Designing a minibinder against DrrA

The target is the daunorubicin/doxorubicin resistance ATP-binding protein DrrA.

Target sequence: MAHDPEPRDQFPPATPGTTGALDAPGHPEASAPTAPVLAPAAPPAPATQGPAAPALSVRGLWKKFGEKIAVAGIDLDVPAGSFYGLVGPNGAGKTTALSMATGLLRPDFGTVHVHGLDLWANPLEGKRMLGILPDGVRLFDRLTGAQLITYAGLLRGMDRQTVAERTADLLEALGLAADANTFVVDYSAGMTKKIALASALIHAPSLLVLDEPFEAVDPVSAANIREILNGYVASGGTVIVSSHVMDLVQRMCDHVAVIAGGHVLAAGTVDEVRAGQSLEDRFVDLVGGRHTTEGLSWLRTS

Starting binder sequence: MKITVEVENDDDFYEKLAEKLGKILYENGLLPIYMEEGEEGDTTILKLIVAKDGDPEDSKIVEVKVKREE

This is the structural model for those sequences.
């Protein structure tokens, strides 16, 4: 591993075409063309034969814990530039699949590619392209919001000037500038989720993976997070969100995969998967159909 | 592994510490996956779990004890 060929900074901002999606107006970032494998300014994979390479490609992904098969042979492609929903009931394998797809949990079988790079063969380089908001991440309670984002960048080896500029931009975009010097332990659940998202974004990943990012978040914070994510995608980023809330995914995502029992039951654009129904109704049909209410006829009042 | 870092005790002490530590971790392929802060008397303890080459199954604990001189 020689030097990062990017001349000014091994960790440039997100893609050179990143607009102000993640920050206030006045997006000053210049395009930083690069060939380096360490700090891509744009999706690193050149176009392959046929459609552009997916931001995430998973093949035969499989994981067993003791007697339980948590993920049972998942294939999935997440198009670059998409806002992709992964939906299913709790216990369906969503968190396990995302943990394996982000290099947090080694699969028993299968492969994972991030923008064409085999993640488990190149985990350090692959993870530098990823921003991850896992379920249950621990934050430093005794750091201020500004310190937490700053340290996330510095501990990744980013230069201080870039970290300072991006920290300010992230705090402003998330509506946390006035609370920047408040300790994270004193944040609301919505503020905590926002600062965790900022920490996942500081290094300008090309793929952002969020596990239940809206769980227990107040509506105002959820709207602000959604706005940031939409801007990130509009600027060329790719987002994967897991959720058990079908209406949210239908409103927010352009693609969706339905997971149950460790399997992908359907995947594609939201319109393709919902097939003329609400995504919620389609999901019920896919995961086992409707139960008879014959044994509950006593609930009828007439 | 033992890492020694000298940092001036000024207003940006923790930022300078994080920057120096981050470069060392980066140069050694050690990816921080978890961080925890605590205190023991006048000593701040930063506990990091780092993944060697990004592999979570090859993780190590890095404990940084910080004592700022009066």
């Amino acid at each position: 591993m020689a030097h990062d060929p990017e001349p000014r900074d091994q960790f440039p901002p997100a893609t050179p075409g990143t607009t102000g999606a993640l920050d206030a107006p006045g997006h000053p970032e210049a395009s930083a063309p690069t060939a380096p494998v360490l700090a891509p300014a744009a999706p690193p994979a050149p176009a392959t034969q046929g459609p552009a390479a997916p931001a995430l490609s998973v093949r035969g992904l499989w994981k067993k814990f003791g007697e339980k098969i948590a993920v049972a042979g998942i294939d999935l492609d997440v198009p670059a530039g998409s806002f992709y929903g992964l939906v299913g009931p709790n216990g369906a394998g969503k968190t396990t699949a995302l943990s394996m797809a982000t290099g947090l949990l080694r699969p028993d079988f299968g492969t994972v590619h991030v923008h064409g790079l085999d993640l488990w063969a190149n985990p350090l380089e692959g993870k530098r392209m990823l921003g991850i908001l896992p379920d249950g991440v621990r934050l430093f309670d005794r750091l201020t919001g500004a310190q937490l984002i700053t340290y996330a960048g510095l501990l990744r080896g980013m230069d201080r000037q870039t970290v300072a500029e991006r920290t300010a931009d992230l705090l402003e975009a998330l509506g946390l500038a006035a609370d920047a010097n408040t300790f994270v332990v004193d944040y609301s659940a919505g503020m905590t989720k926002k600062i965790a998202l900022a920490s996942a974004l500081i290094h300008a990943p090309s793929l952002l993976v969020l596990d239940e990012p809206f769980e227990a978040v107040d509506p105002v914070s959820a709207a602000n997070i959604r706005e940031i994510l939409n801007g990130y995608v509009a600027s060329g980023g790719t987002v994967i969100v897991s959720s058990h809330v079908m209406d949210l995914v239908q409103r927010m995502c352009d693609h969706v995969a339905v997971i149950a029992g460790g399997h992908v039951l359907a995947a594609g654009t939201v319109d393709e998967v919902r097939a003329g129904q609400s995504l919620e109704d389609r999901f019920v049909d896919l995961v086992g159909g409707r139960h008879t209410t014959e044994g509950l006829s006593w609930l009828r009042t007439s | 592994m033992k890492i020694t870092v000298e940092v001036e005790n000024d207003d940006d002490f923790y930022e300078k510490l994080a920057e120096k530590l981050g470069k060392i971790l980066y140069e050694n392929g050690l990816l921080p996956i978890y961080m925890e802060e605590g205190e023991e008397g006048d000593t701040t303890i930063l506990k990091l779990i780092v993944a060697k080459d990004g592999d979570p199954e090859d993780s190590k604990i890095v404990e940084v004890k910080v004592k700022r001189e009066e």

Every structure and binding effect we look at here is inferred by computation rather than observed in an experiment.

1. We begin with Y14F, and the predicted effect on binding to DrrA is essentially none. This replacement removes a hydroxyl from an aromatic ring in the binder's first helix. Neither version can be placed reliably on the target, so we have no contacts to compare. The starting design remains the incumbent, our best so far.

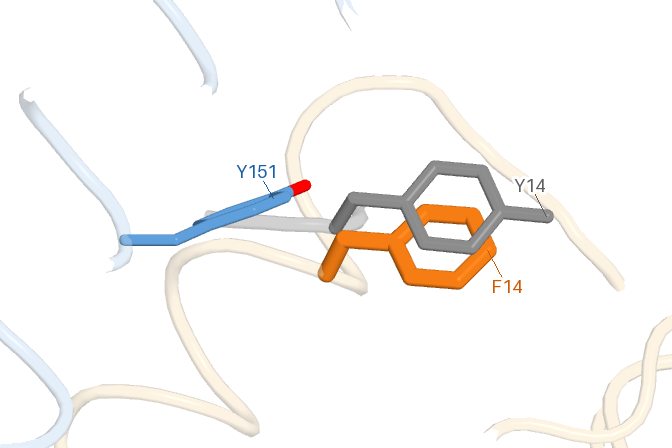
Y14F near target Y151, with the old binder laid onto the new pose, the old side chain in gray, the new one in orange and target residues in blue. In every panel, a dashed line is a polar contact in that particular model; the text counts only contacts that most of the models share.

2. With E15K against the incumbent, the predicted advantage goes to the incumbent. A negative charge becomes positive in the same helix. There is still no trustworthy pose on either side, so contacts cannot explain the loss. We keep the glutamate.

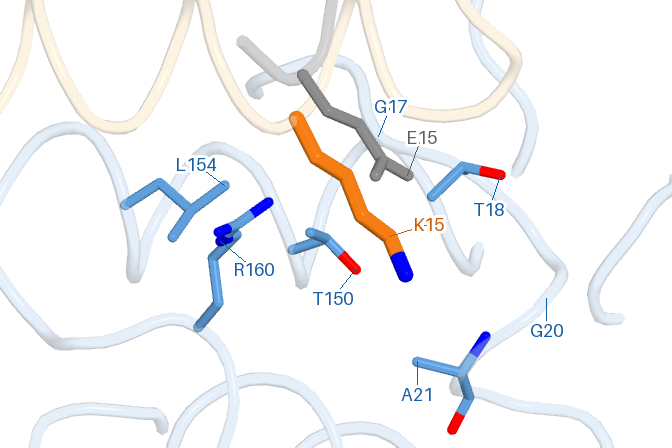
E15K, with target residues including T150, L154 and R160.

3. With L46Q included, the binder is predicted to outbind the incumbent by a wide margin. A definite pose now emerges, in which Q46, on the binder's second strand, rests against target F140 and Y151 and hydrogen-bonds to that tyrosine. Leucine offers only a greasy surface, whereas glutamine adds a directional bond that may help settle the binder's orientation. This design becomes the incumbent.

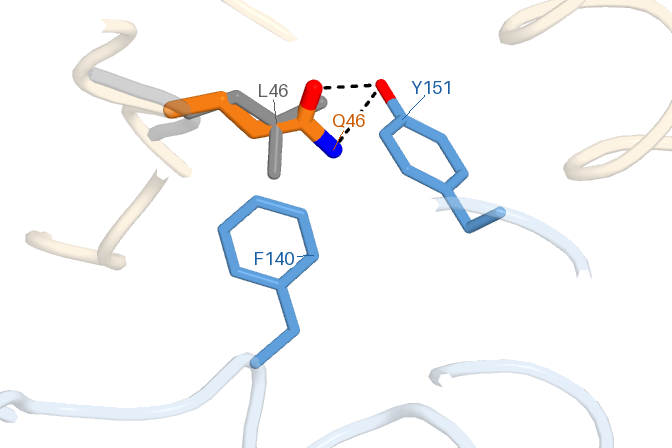
L46Q beside target F140 and Y151, with the old binder laid onto the new pose.

4. E37P is expected to weaken binding. On the binder's first strand, E37 pairs its backbone with that of target R138, leans on target F140 and hydrogen-bonds to the backbone of target D141. Proline touches target R138, L139 and F140 but makes neither bond. It has no backbone NH and no polar side chain, which probably explains the cost. The pose also shifts: binder D58 gains a bond to the backbone of target R106, while binder Y34 leaves target L104.

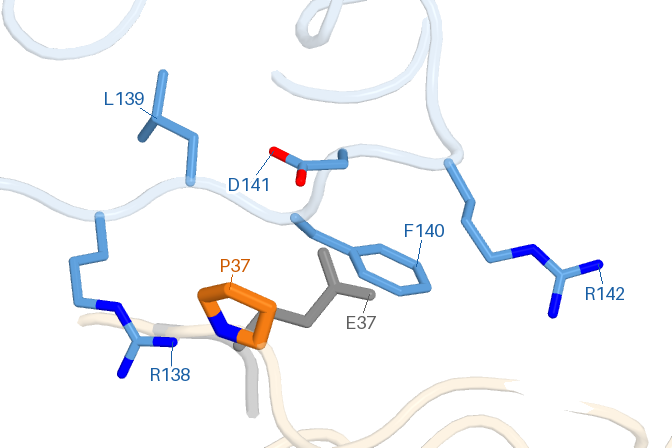
E37P alongside target R138 through R142.

5. For E37I, predicted affinity is diminished versus the incumbent. Isoleucine keeps the contact with target F140 but loses both hydrogen bonds. In the shifted pose, binder E39 gains a salt bridge to target R142, and binder M35 parts from target A152. Isoleucine normally suits a strand, so the two replacements together suggest that nonpolar contact cannot substitute for the bonds made here. E37 stays.

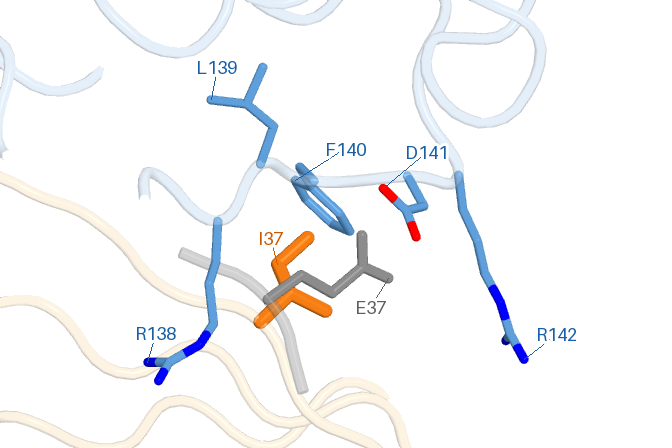
E37I alongside target R138 through R142.

6. In the modelled complex, the Q46W design binds less favorably than the incumbent. Tryptophan still lies against target Y151, but gives up the hydrogen bond to it and the contact with target F140. The binder moves, bringing its Y26 to target R128 and its P56 to target L104. Meanwhile, its helix loses contacts: Y14 with target L143, and L17 and A18 with target Y151. The large ring seems to unseat its neighbors.

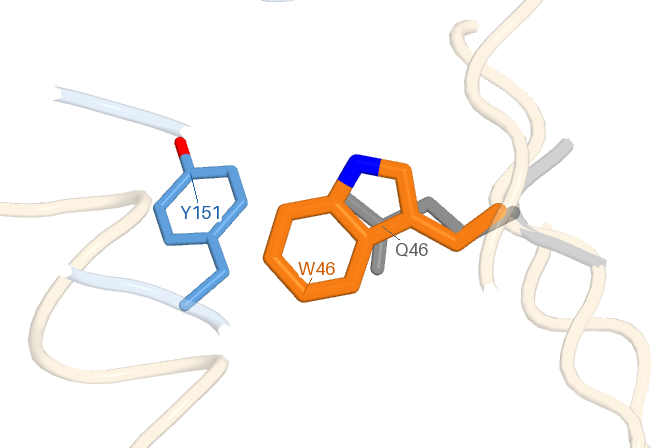
Q46W beside target Y151, with the old binder laid onto the new pose.

7. For L21F against DrrA, the prediction is strongly unfavorable. L21, in the binder's first helix, nestles against target L155. With phenylalanine there, the binder no longer has a reliable placement. Both side chains are hydrophobic, so the likely trouble is shape, with a rigid ring failing to fit where leucine does.

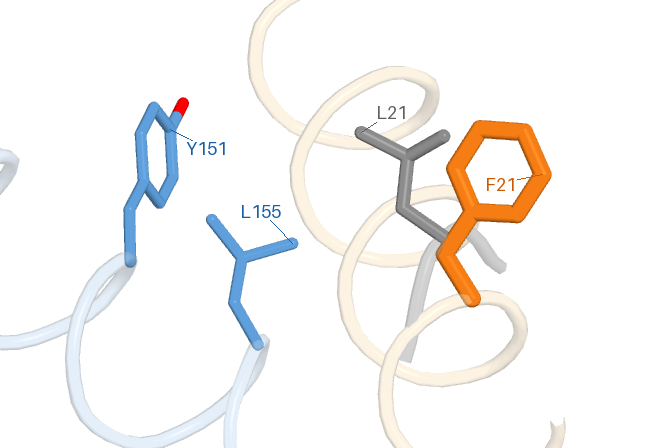
L21F with target Y151 and L155.

8. Set L48W against the incumbent, and the incumbent has a large predicted advantage in binding. Binder L48 reaches the same target L155, this time from the second strand. Tryptophan leaves us without a credible pose, which suggests that this side of the contact also has little room for bulk. We keep both leucines.

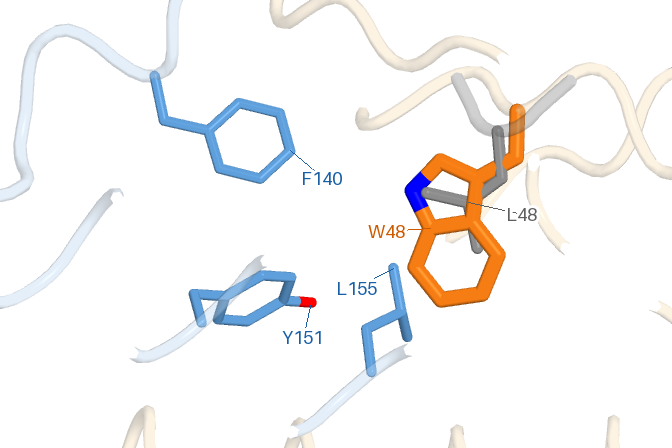
L48W near target F140, Y151 and L155, with the variant laid onto the earlier design's pose.

9. As long as it carries Q46Y, the binder is predicted to underperform the incumbent. It adopts a different pose, and the tyrosine makes no lasting contact with the target, where glutamine engaged target F140 and Y151. Tyrosine can form hydrogen bonds, so that ability alone appears insufficient. A slim, flexible side chain with a polar tip may be what sets glutamine apart from leucine and both aromatics.

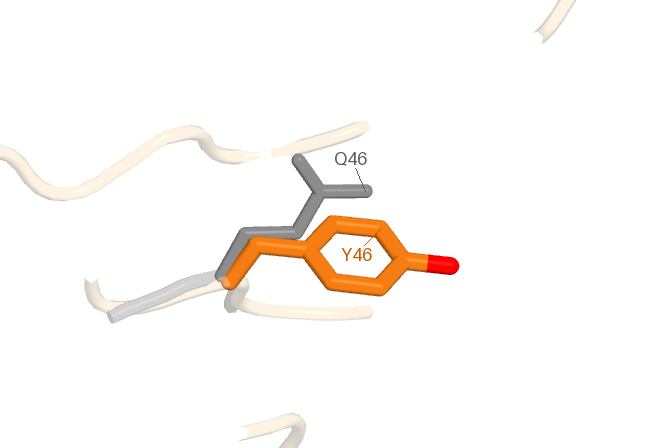
Q46Y, with the old binder laid onto the new pose and no target residue near enough to draw.

10. We expect weaker binding from I33W. On the binder's first strand, I33 sits among target L104, K127 and I132, and its backbone hydrogen-bonds to target R156. Of those partners, tryptophan keeps only L104, probably because it is too broad for the space. The pose shifts, and binder M35 and E39 pick up target L155 and R142, respectively. But the losses include the backbone pairing of binder E37 with target R138 and the packing of binder Q46 against target Y151.

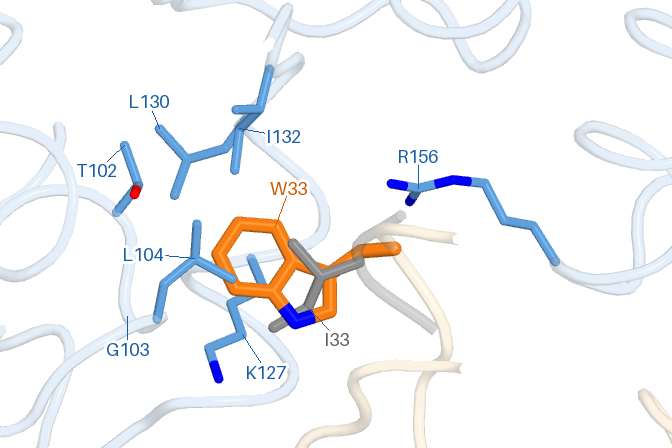
I33W, with target residues including L104, K127, I132 and R156.

11. With R68K, computed affinity falls below the incumbent's. The replacement keeps the positive charge in a binder loop, and neither side chain stays in touch with the target. Elsewhere, binder E37 trades its backbone pairing with target R138 for a bond to the backbone of target R142, and binder Y34 loses target L104. Those changes may matter, but the contacts do not tell us how position 68 would cause them.

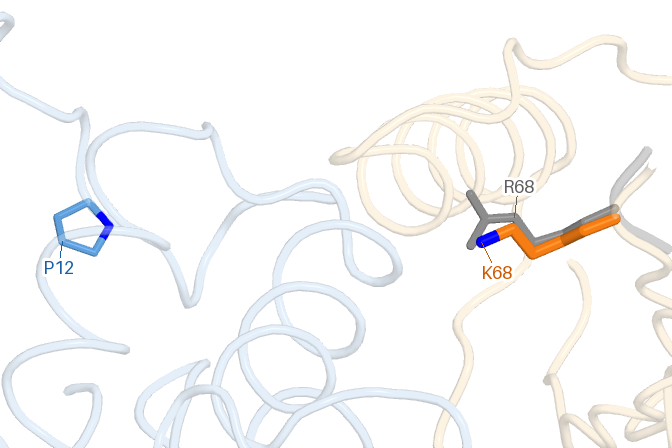
R68K with target P12.

12. Modelled with DrrA, the L48M design binds less favorably than the incumbent. Leucine sits against target L155, whereas methionine only grazes it. As the pose shifts, binder E37 and E39 gain polar contacts with target R142, but binder Y34 loses target L104 and P134, and binder M35 loses target Y151. Taken with the tryptophan result, this suggests a preference for leucine's compact, branched shape.

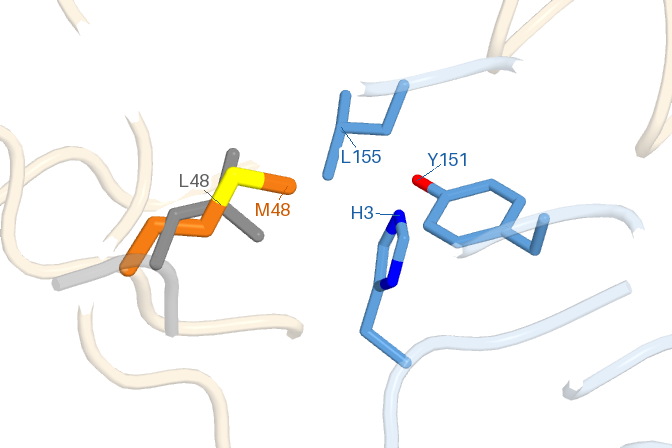
L48M near target H3, Y151 and L155, with the old binder laid onto the new pose.

13. For P56N against DrrA, the prediction is favorable. In this binder loop, proline already makes a backbone hydrogen bond to target R106. Asparagine preserves that bond and, with a shift in pose, also packs against the arginine. A freer backbone and a polar side chain may let the loop fit this charged residue more closely. The new incumbent carries L46Q/P56N.

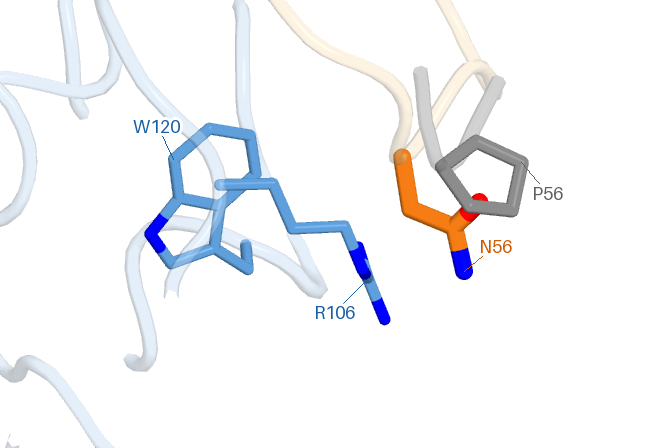
P56N with target R106 and W120.

14. With D53E against the incumbent, the predicted binding advantage goes to the variant. This binder loop residue touches target L124 both before and after, and its charge is unchanged. Glutamate's extra methylene might lie better against the leucine, but no new contact accounts for the gain. We carry the replacement forward.

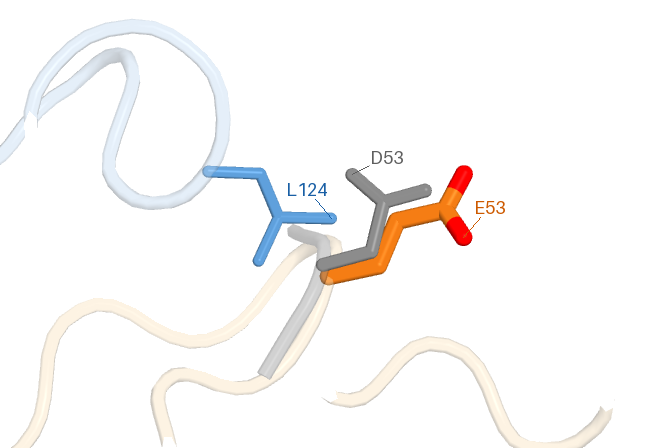
D53E beside target L124.

15. With D58E included, the binder is predicted to track the incumbent closely. The aspartate, in a binder loop, touches target L105 and hydrogen-bonds to the backbone of target R106. The longer glutamate lies against both residues but loses the bond. The exchange appears to be roughly even, and we keep D58.

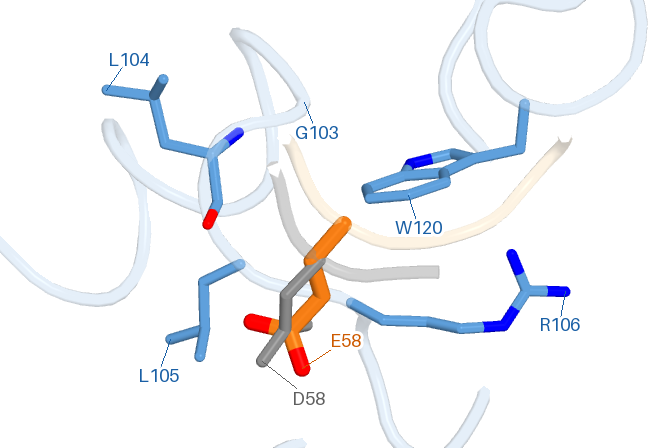
D58E with target G103, L104, L105, R106 and W120.

Our best design overall is L46Q/D53E/P56N. It is predicted to bind far better than the starting design, and its interface is modelled with confidence.

Final binder sequence: MKITVEVENDDDFYEKLAEKLGKILYENGLLPIYMEEGEEGDTTIQKLIVAKEGDNEDSKIVEVKVKREE

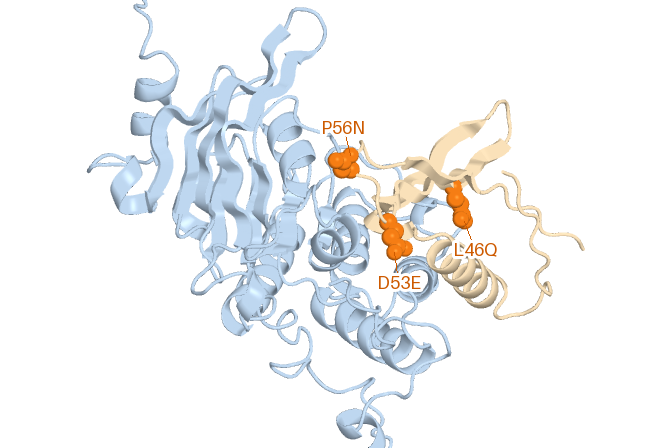
The whole final complex, with the target in pale blue, the binder in pale orange and the side chains that differ from the start as orange spheres.

So what does DrrA want from a binder? The predictions favor a close fit to the hydrophobic surface around target F140, Y151 and L155. That means glutamine at binder position 46, where it both packs and hydrogen-bonds, and leucines at 21 and 48. Binder Y14, L17, A18 and M35 also cover target Y151, though their separate contributions are not established.

Around that center, the predictions favor isoleucine at binder position 33, fitted among target L104, K127 and I132, and glutamate at 37, bonded to the backbone of target R138 and D141. In the binder's loop, they prefer glutamate at 53 and asparagine at 56, and accept either acidic residue at 58.

They argue against aromatic bulk at binder positions 21, 33, 46 and 48, and against trading the hydrogen bonds at 37 or 46 for nonpolar contact alone. Even conservative replacements deserve care, since both L48M and R68K lower predicted binding.